Interviewer: A glutamate on a helix of the target, a plasmid stabilization protein from Methylocystis, sits between two arginines of our nanobody.

The target is: MIVRYARRAERDLAFILSYLAARSPAGARQVAAHLQASIEFIAENPGGGMATRNPRLFVKVVPKYPYKIFYRLHEQVVEIVHIRHSSRRPWLK

The starting nanobody is: DVQLQASGGGSVQAGGSLRLSCVASQNIANIYIVGWYRQVPGSQRERVALIVLGTPTYAGSVEGRFTISRDNAKNSIYLQMNNLKPEDSAVYYCRAADGNEYWGQGTQVTVSS

Folding the sequences together gives this model.
């Protein structure tokens, strides 16, 4: 499936990876690689995530790192909606 | 601070090609979101092509005609535009995002019929 990023997901990625890169460029590269691999997994296995209360919104936990990837499925597109740290306040809360 | 310098715009006839370049003032290898936007006067700036975590994505209107690439050794982002149409006429802006947003100054693309 084709991957597309919502504007919020772009901002989340930029913030997360910028924060990590300031502390450790190598660490940021490792997290970026795991995020990329998780998104590729979603694109290849779109039913592999967990449903949320919204029937069109799914979540995938990133292996090894405390991140969740929220996404929607369209007929030929996986839309990455939001990326959140697992143990932090919700993006809107 | 990352400064971006866009170039490569110009006037071409429909069906023609242009290659846009965007040179960064410093190393952007750890900037994972880069791309090109465009704006027609009176409209919102719209997303044309991005590279996100190494993966290119495109607006539907340019899919198959435009190709985004980056060369980290040259601190550069490129947009190859083929089979240009009059509706592609706009000011094209490059962007890099690392928590902050950095924008090029824009380069004009004009496609005549």
């Amino acid at each position: 499936m084709i991957v597309r990023y919502a504007r919020r997901a772009e901002r989340d990625l930029a913030f997360i990876l910028s924060y990590l890169a300031a502390r450790s460029p190598a660490g940021a590269r490792q997290v970026a690689a795991h995020l990329q691999a998780s998104i590729e997994f979603i694109a290849e296995n779109p039913g592999g995530g967990m449903a949320t209360r919204n029937p069109r919104l799914f979540v995938k936990v990133v292996p090894k790192y405390p991140y969740k990837i929220f996404y929607r499925l369209h007929e030929q597109v996986v839309e990455i909606v939001h990326i959140r740290h697992s143990s932090r306040r919700p993006w809107l809360k | 601070d990352v400064q971006l310098q866009a170039s490569g715009g110009g006037s071409v006839q429909a069906g023609g090609s242009l290659r846009l370049s965007c040179v960064a003032s410093q190393n952007i290898a750890n900037i994972y979101i880069v791309g090109w936007y465009r704006q027609v006067p009176g409209s919102q700036r719209e997303r044309v092509a991005l590279i996100v975590l190494g993966t290119p994505t495109y607006a539907g209107s340019v899919e198959g005609r435009f190709t985004i690439s980056r060369d980290n050794a040259k601190n550069s982002i490129y947009l190859q535009m083929n089979n240009l149409k009059p509706e592609d006429s706009a000011v094209y802006y490059c962007r890099a995002a690392d928590g902050n947003e950095y924008w090029g100054q824009g380069t004009q693309v004009t496609v005549s019929s």

How do they meet?

Designer: Structures and outcomes here are all computed, so every binding effect is a prediction. Numbering runs sequentially along each chain. That glutamate, E10, forms salt bridges with the binder's R47 and R95. Nearby, the binder's CDR1 and CDR2 loops lie against the target's helices. This design is our first template, the best so far, on which edits are made.

Interviewer: Hypothetically, would Y32L with T57I make binding worse or better?

Designer: Far worse, the prediction says. In the template, CDR1's Y32 rests on target L17 and A32, while CDR2's T57 grazes target V3. The variant finds no reliable pose, and neither edit can be blamed alone.

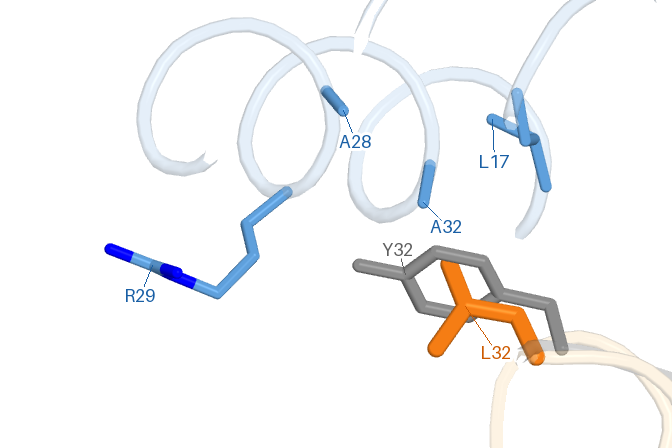
Y32L near target L17, R29 and A32, with the old side chain gray, the new one orange and target residues blue. Each close-up shows one of several predicted models, with close polar atoms joined by dashes; the text counts only contacts that most of the models share.

Interviewer: Does the Y32N, L50R variant lose affinity?

Designer: Yes, it is predicted to lose affinity. The small, polar N32 keeps target L17 but misses A32. In CDR2, R50 forms a salt bridge with target E10, which L50 only brushed. However, R47 and R95 lose theirs, and R47 loses its hydrogen bond to the target's Y5 backbone.

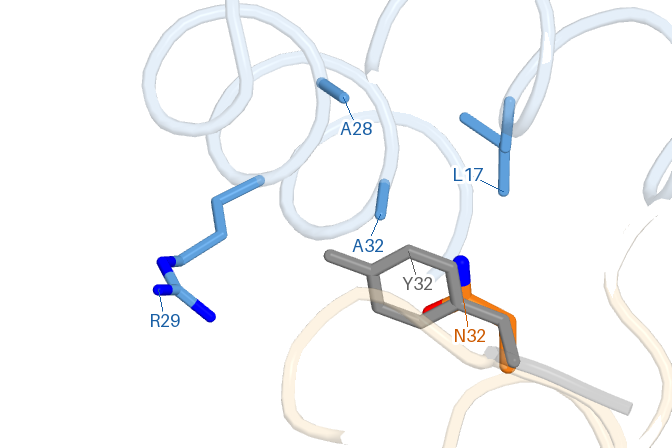
Y32N beside target L17, R29 and A32.

Interviewer: Would L50R with R95Y disrupt binding?

Designer: No, modelled binding looks about the same. Y95 in CDR3 makes no steady contact, but R50 bridges to target E10, perhaps replacing R95. The binder's V52 also reaches E10, while hydrogen bonds from R47 to target Y5 and L53 to target Q36 disappear. The template stays.

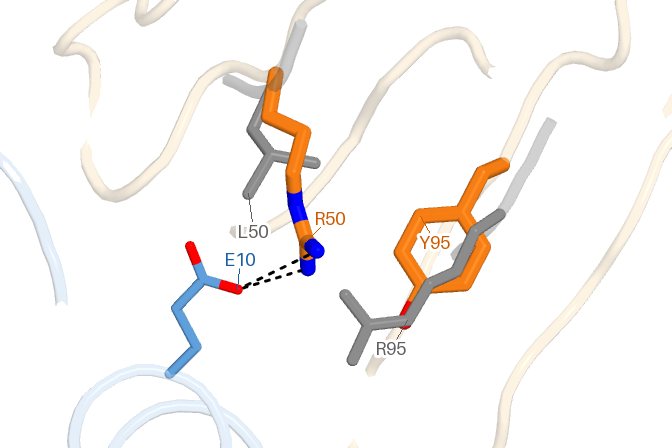
L50R and R95Y around target E10.

Interviewer: Would L53D make binding worse or better?

Designer: Far worse, by prediction. CDR2's L53 nestles among target L13, A32, L35 and Q36, and with aspartate no dependable pose emerges. Burying a charge in that largely nonpolar pocket is probably too costly.

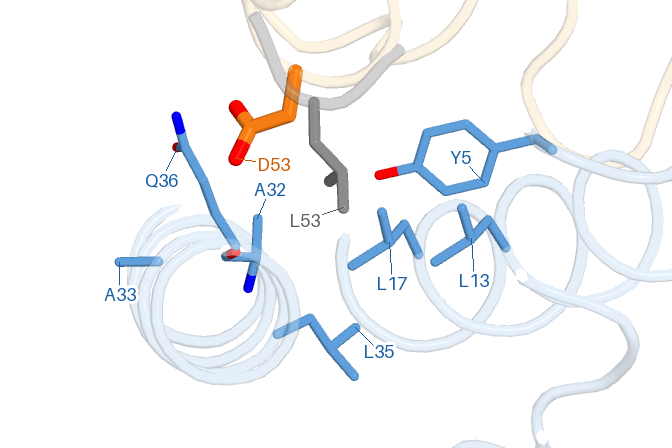
L53D, laid onto the earlier design's pose, near target L13, A32, L35 and Q36.

Interviewer: Does the L53W, G99S variant lose affinity?

Designer: Yes, the expected loss is large, and the pose becomes uncertain. Tryptophan may be too bulky for leucine's pocket. But CDR3's G99 skims target A14, F15 and S18, so adding a side chain there could also matter.

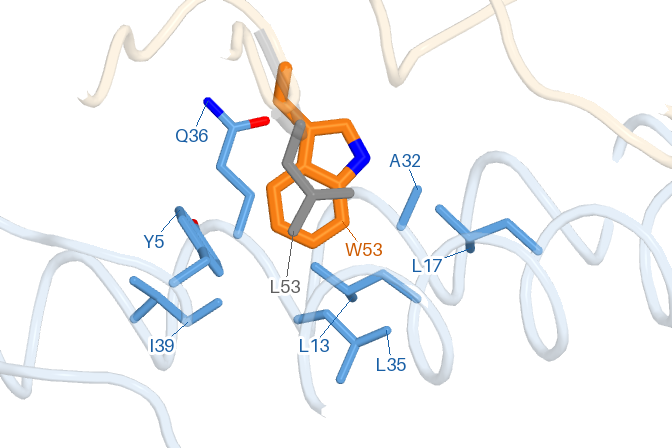
L53W near target L13, A32, L35 and Q36.

Interviewer: Would I33N disrupt binding?

Designer: Yes, predicted binding is badly disrupted. CDR1's I33 lies against target E10 and A14, whereas asparagine hardly reaches E10 and loses A14. A polar amide seems a poor substitute for that hydrocarbon surface.

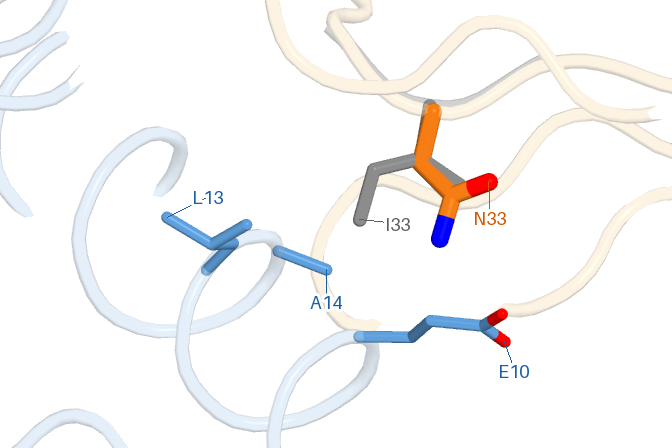
I33N beside target E10, L13 and A14.

Interviewer: Would T57Y make binding worse or better?

Designer: Better, in the prediction. Threonine only grazes target V3, while tyrosine lies against both V3 and Y5 on the target's strand. The broad ring presumably covers surface that was out of reach, outweighing the lost hydrogen bond from L53's backbone to target Q36. This becomes the template.

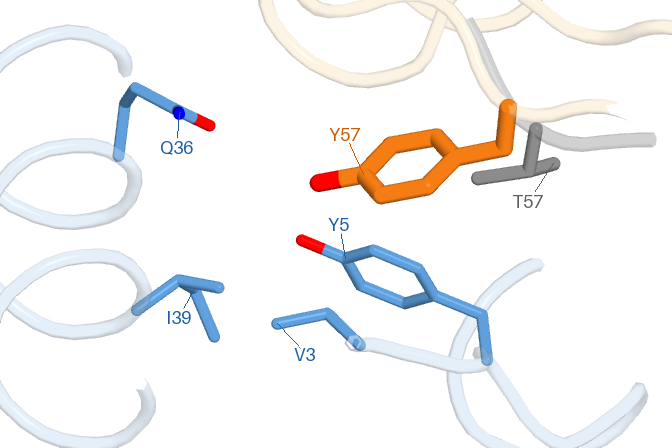
T57Y beside target V3 and Y5.

Interviewer: Does the I33V variant lose affinity?

Designer: No, predicted affinity is preserved. In this template I33 touches target E10, L13 and A14. Valine gives up L13 but keeps the others, and being nonpolar and branched, it apparently suffices. With no gain, I33 stays.

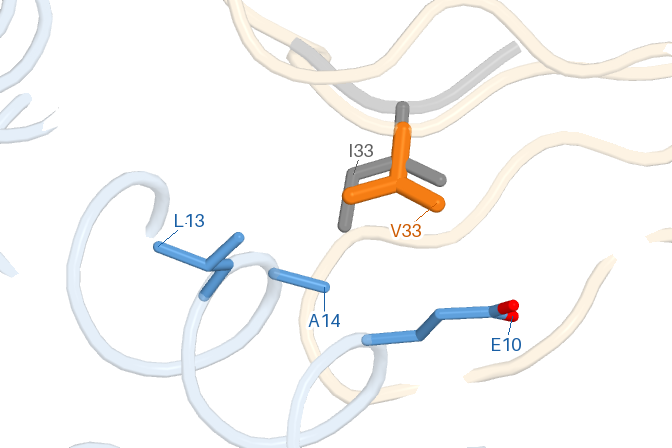
I33V beside target E10, L13 and A14.

Interviewer: Would L53V disrupt binding?

Designer: Yes, modelled binding suffers greatly. Valine retains target A32 but loses L13, L35 and Q36, and a new contact between the binder's L50 and target E10 doesn't compensate. Valine is probably too short to fill the pocket.

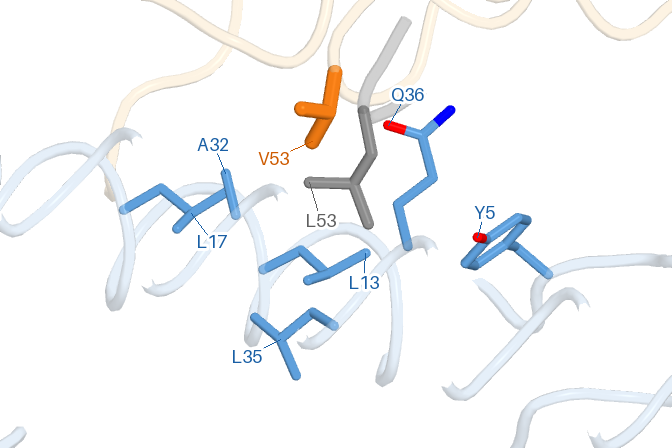
L53V near target L13, A32, L35 and Q36.

Interviewer: And would L53I make binding worse or better?

Designer: Neither, as predicted. Isoleucine keeps target A32 and Q36, trading L13 and L35 for L17, while the binder's L50 again meets target E10. Matching leucine's volume seems to make the different branching tolerable. The template keeps L53.

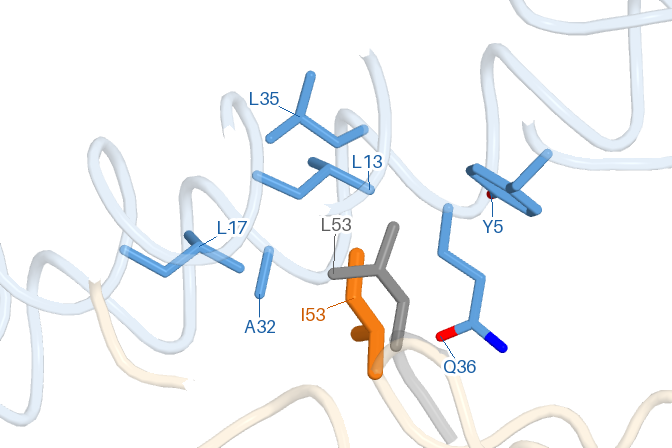
L53I among target L13, L17, A32, L35 and Q36.

Interviewer: Does the Y32V, I33F variant lose affinity?

Designer: Yes, a severe loss is predicted, with no trustworthy pose. The template's Y32 spans target L17, R29 and A32, and I33 fits against the helix carrying E10. Shrinking one, enlarging the other, or both could spoil the fit.

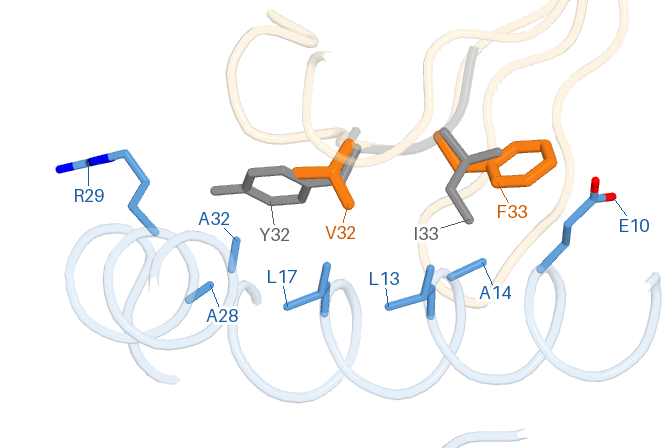
Y32V and I33F near target E10, A14, L17, R29 and A32.

Interviewer: Would L50R with L53Y disrupt binding?

Designer: Yes, heavily, and the prediction settles on no clear pose. L50 has little contact to lose, and R50 is tolerated alongside R95Y. That points toward tyrosine crowding L53's pocket, though an added arginine near R47 and R95 may contribute.

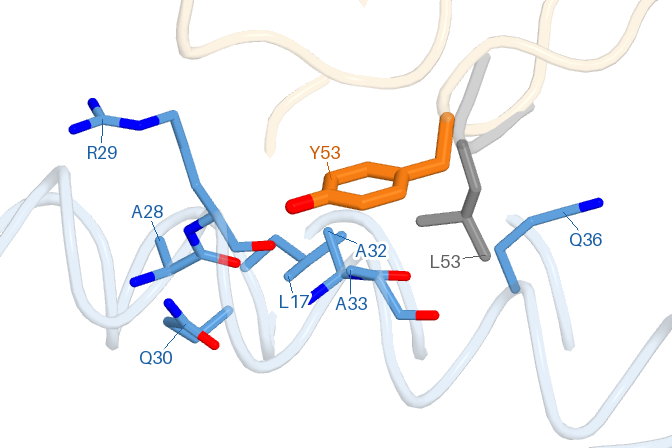
L53Y, laid onto the earlier design's pose, near target L17, A32 and Q36.

Interviewer: Would N30Y with Y32V make binding worse or better?

Designer: Far worse, the models suggest. CDR1's Y30 touches target A21 just as asparagine does, while V32 keeps L17 but loses R29 and A32. The binder's I33 also leaves target L13, and R47's hydrogen bond to target Y5 breaks. I suspect the missing ring at position 32, though the edits come together.

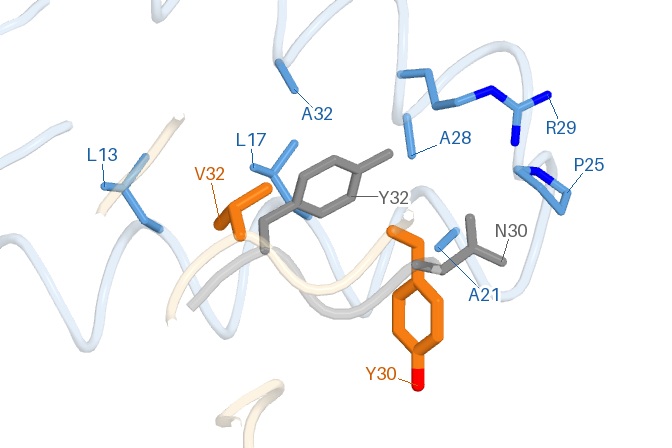
N30Y and Y32V near target L17, A21, R29 and A32.

Interviewer: Does the T55S, A97L variant lose affinity?

Designer: No, it is predicted to gain affinity. In CDR2, serine preserves threonine's hydrogen bond to target Q36. In CDR3, A97 scarcely meets target A14, whereas leucine presses against E10, R11 and A14, plausibly using the hydrocarbon stems of the charged residues. That could explain the gain, but neither edit appears alone. Both enter the template.

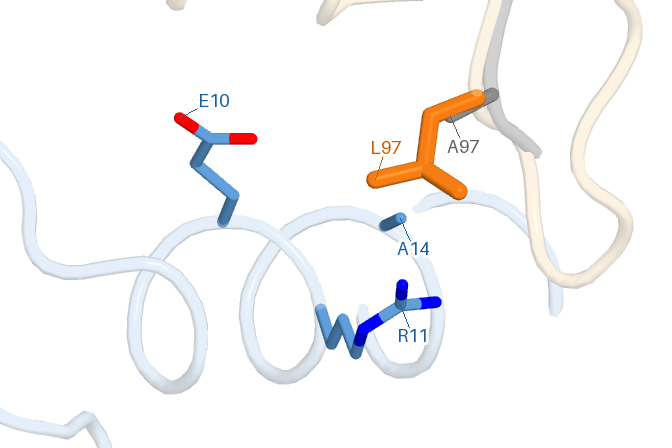
A97L beside target E10, R11 and A14.

Interviewer: Would Y32F with L53F disrupt binding?

Designer: Yes, predicted binding falls sharply. F32, lacking tyrosine's hydroxyl, keeps target L17 but loses A32. F53 retains all of leucine's neighbors and adds target L17, so the contacts don't readily explain so large a drop.

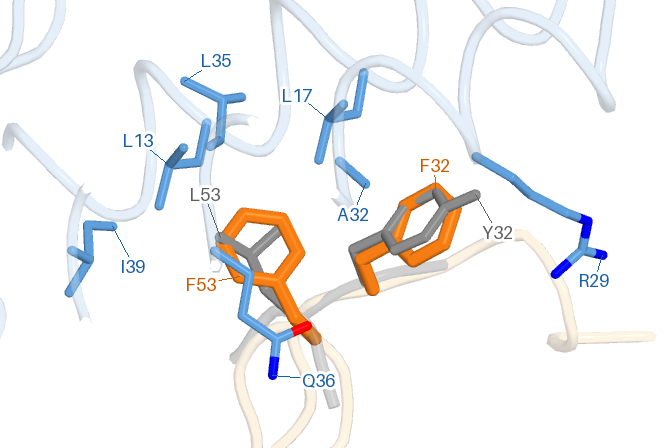
Y32F and L53F near target L13, L17, A32, L35 and Q36.

Interviewer: Would I33V with L53D make binding worse or better?

Designer: Far worse, with no convincing predicted pose. Both positions normally touch target L13. On earlier templates I33V alone is neutral and L53D alone is very damaging, so the charge in the pocket is the likely cause.

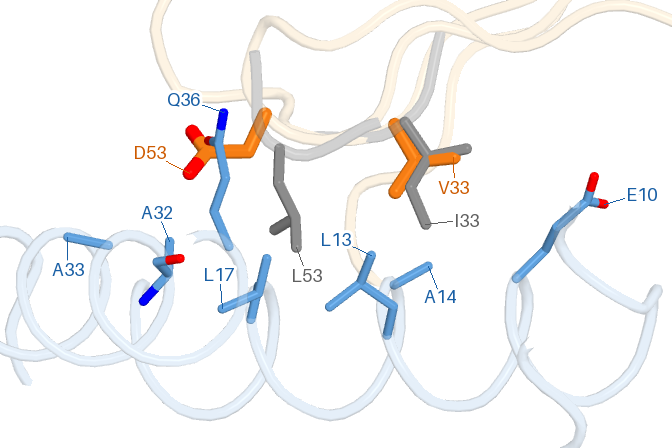
I33V and L53D near target E10, L13, A14, A32 and Q36.

Interviewer: Does I33V alone lose affinity on this template?

Designer: No, expected affinity is about unchanged. Valine holds on to target E10 while losing L13 and A14, a loss of contact that the outcome doesn't reflect. The template keeps I33.

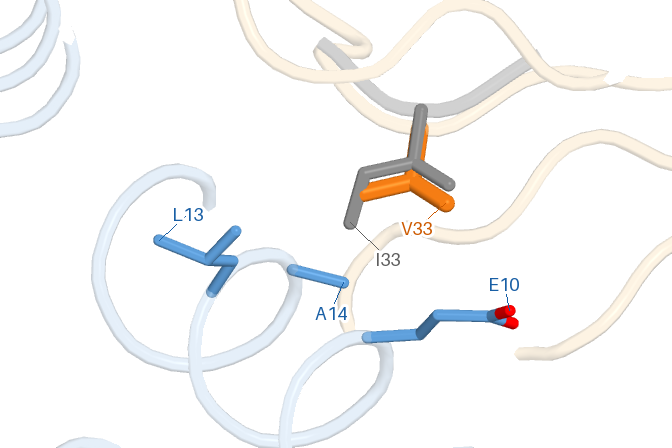
I33V alongside target E10, L13 and A14.

Interviewer: Which design comes out best overall?

Designer: The one carrying T55S, T57Y and A97L. It has a confident modelled interface and is predicted to bind far better than the start.

Its sequence is: DVQLQASGGGSVQAGGSLRLSCVASQNIANIYIVGWYRQVPGSQRERVALIVLGSPYYAGSVEGRFTISRDNAKNSIYLQMNNLKPEDSAVYYCRALDGNEYWGQGTQVTVSS

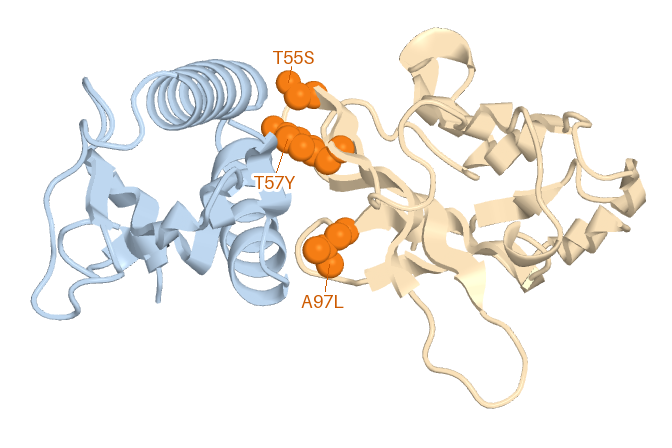
The final complex, with the target pale blue, the binder pale orange and side chains that differ from the start as orange spheres.

Interviewer: What does this target want from a binder?

Designer: The predictions favor leucine or isoleucine at binder position 53, in the pocket around target A32 and Q36. They favor isoleucine or valine at 33, beside target E10, and keeping tyrosine at 32, across target L17 and A32, although 32 never changes alone.

Around that core, they favor tyrosine at 57 over target V3 and Y5, and leucine at 97 against target E10, R11 and A14, together with serine at 55 bonding to Q36. Arginines pair with target E10, here from binder positions 47 and 95, while the binder's E101 pairs with target R11.

They argue against aspartate or the shorter valine at 53, and against asparagine at 33. Aromatic rings at 53 also look unfavorable, though each comes with a second edit.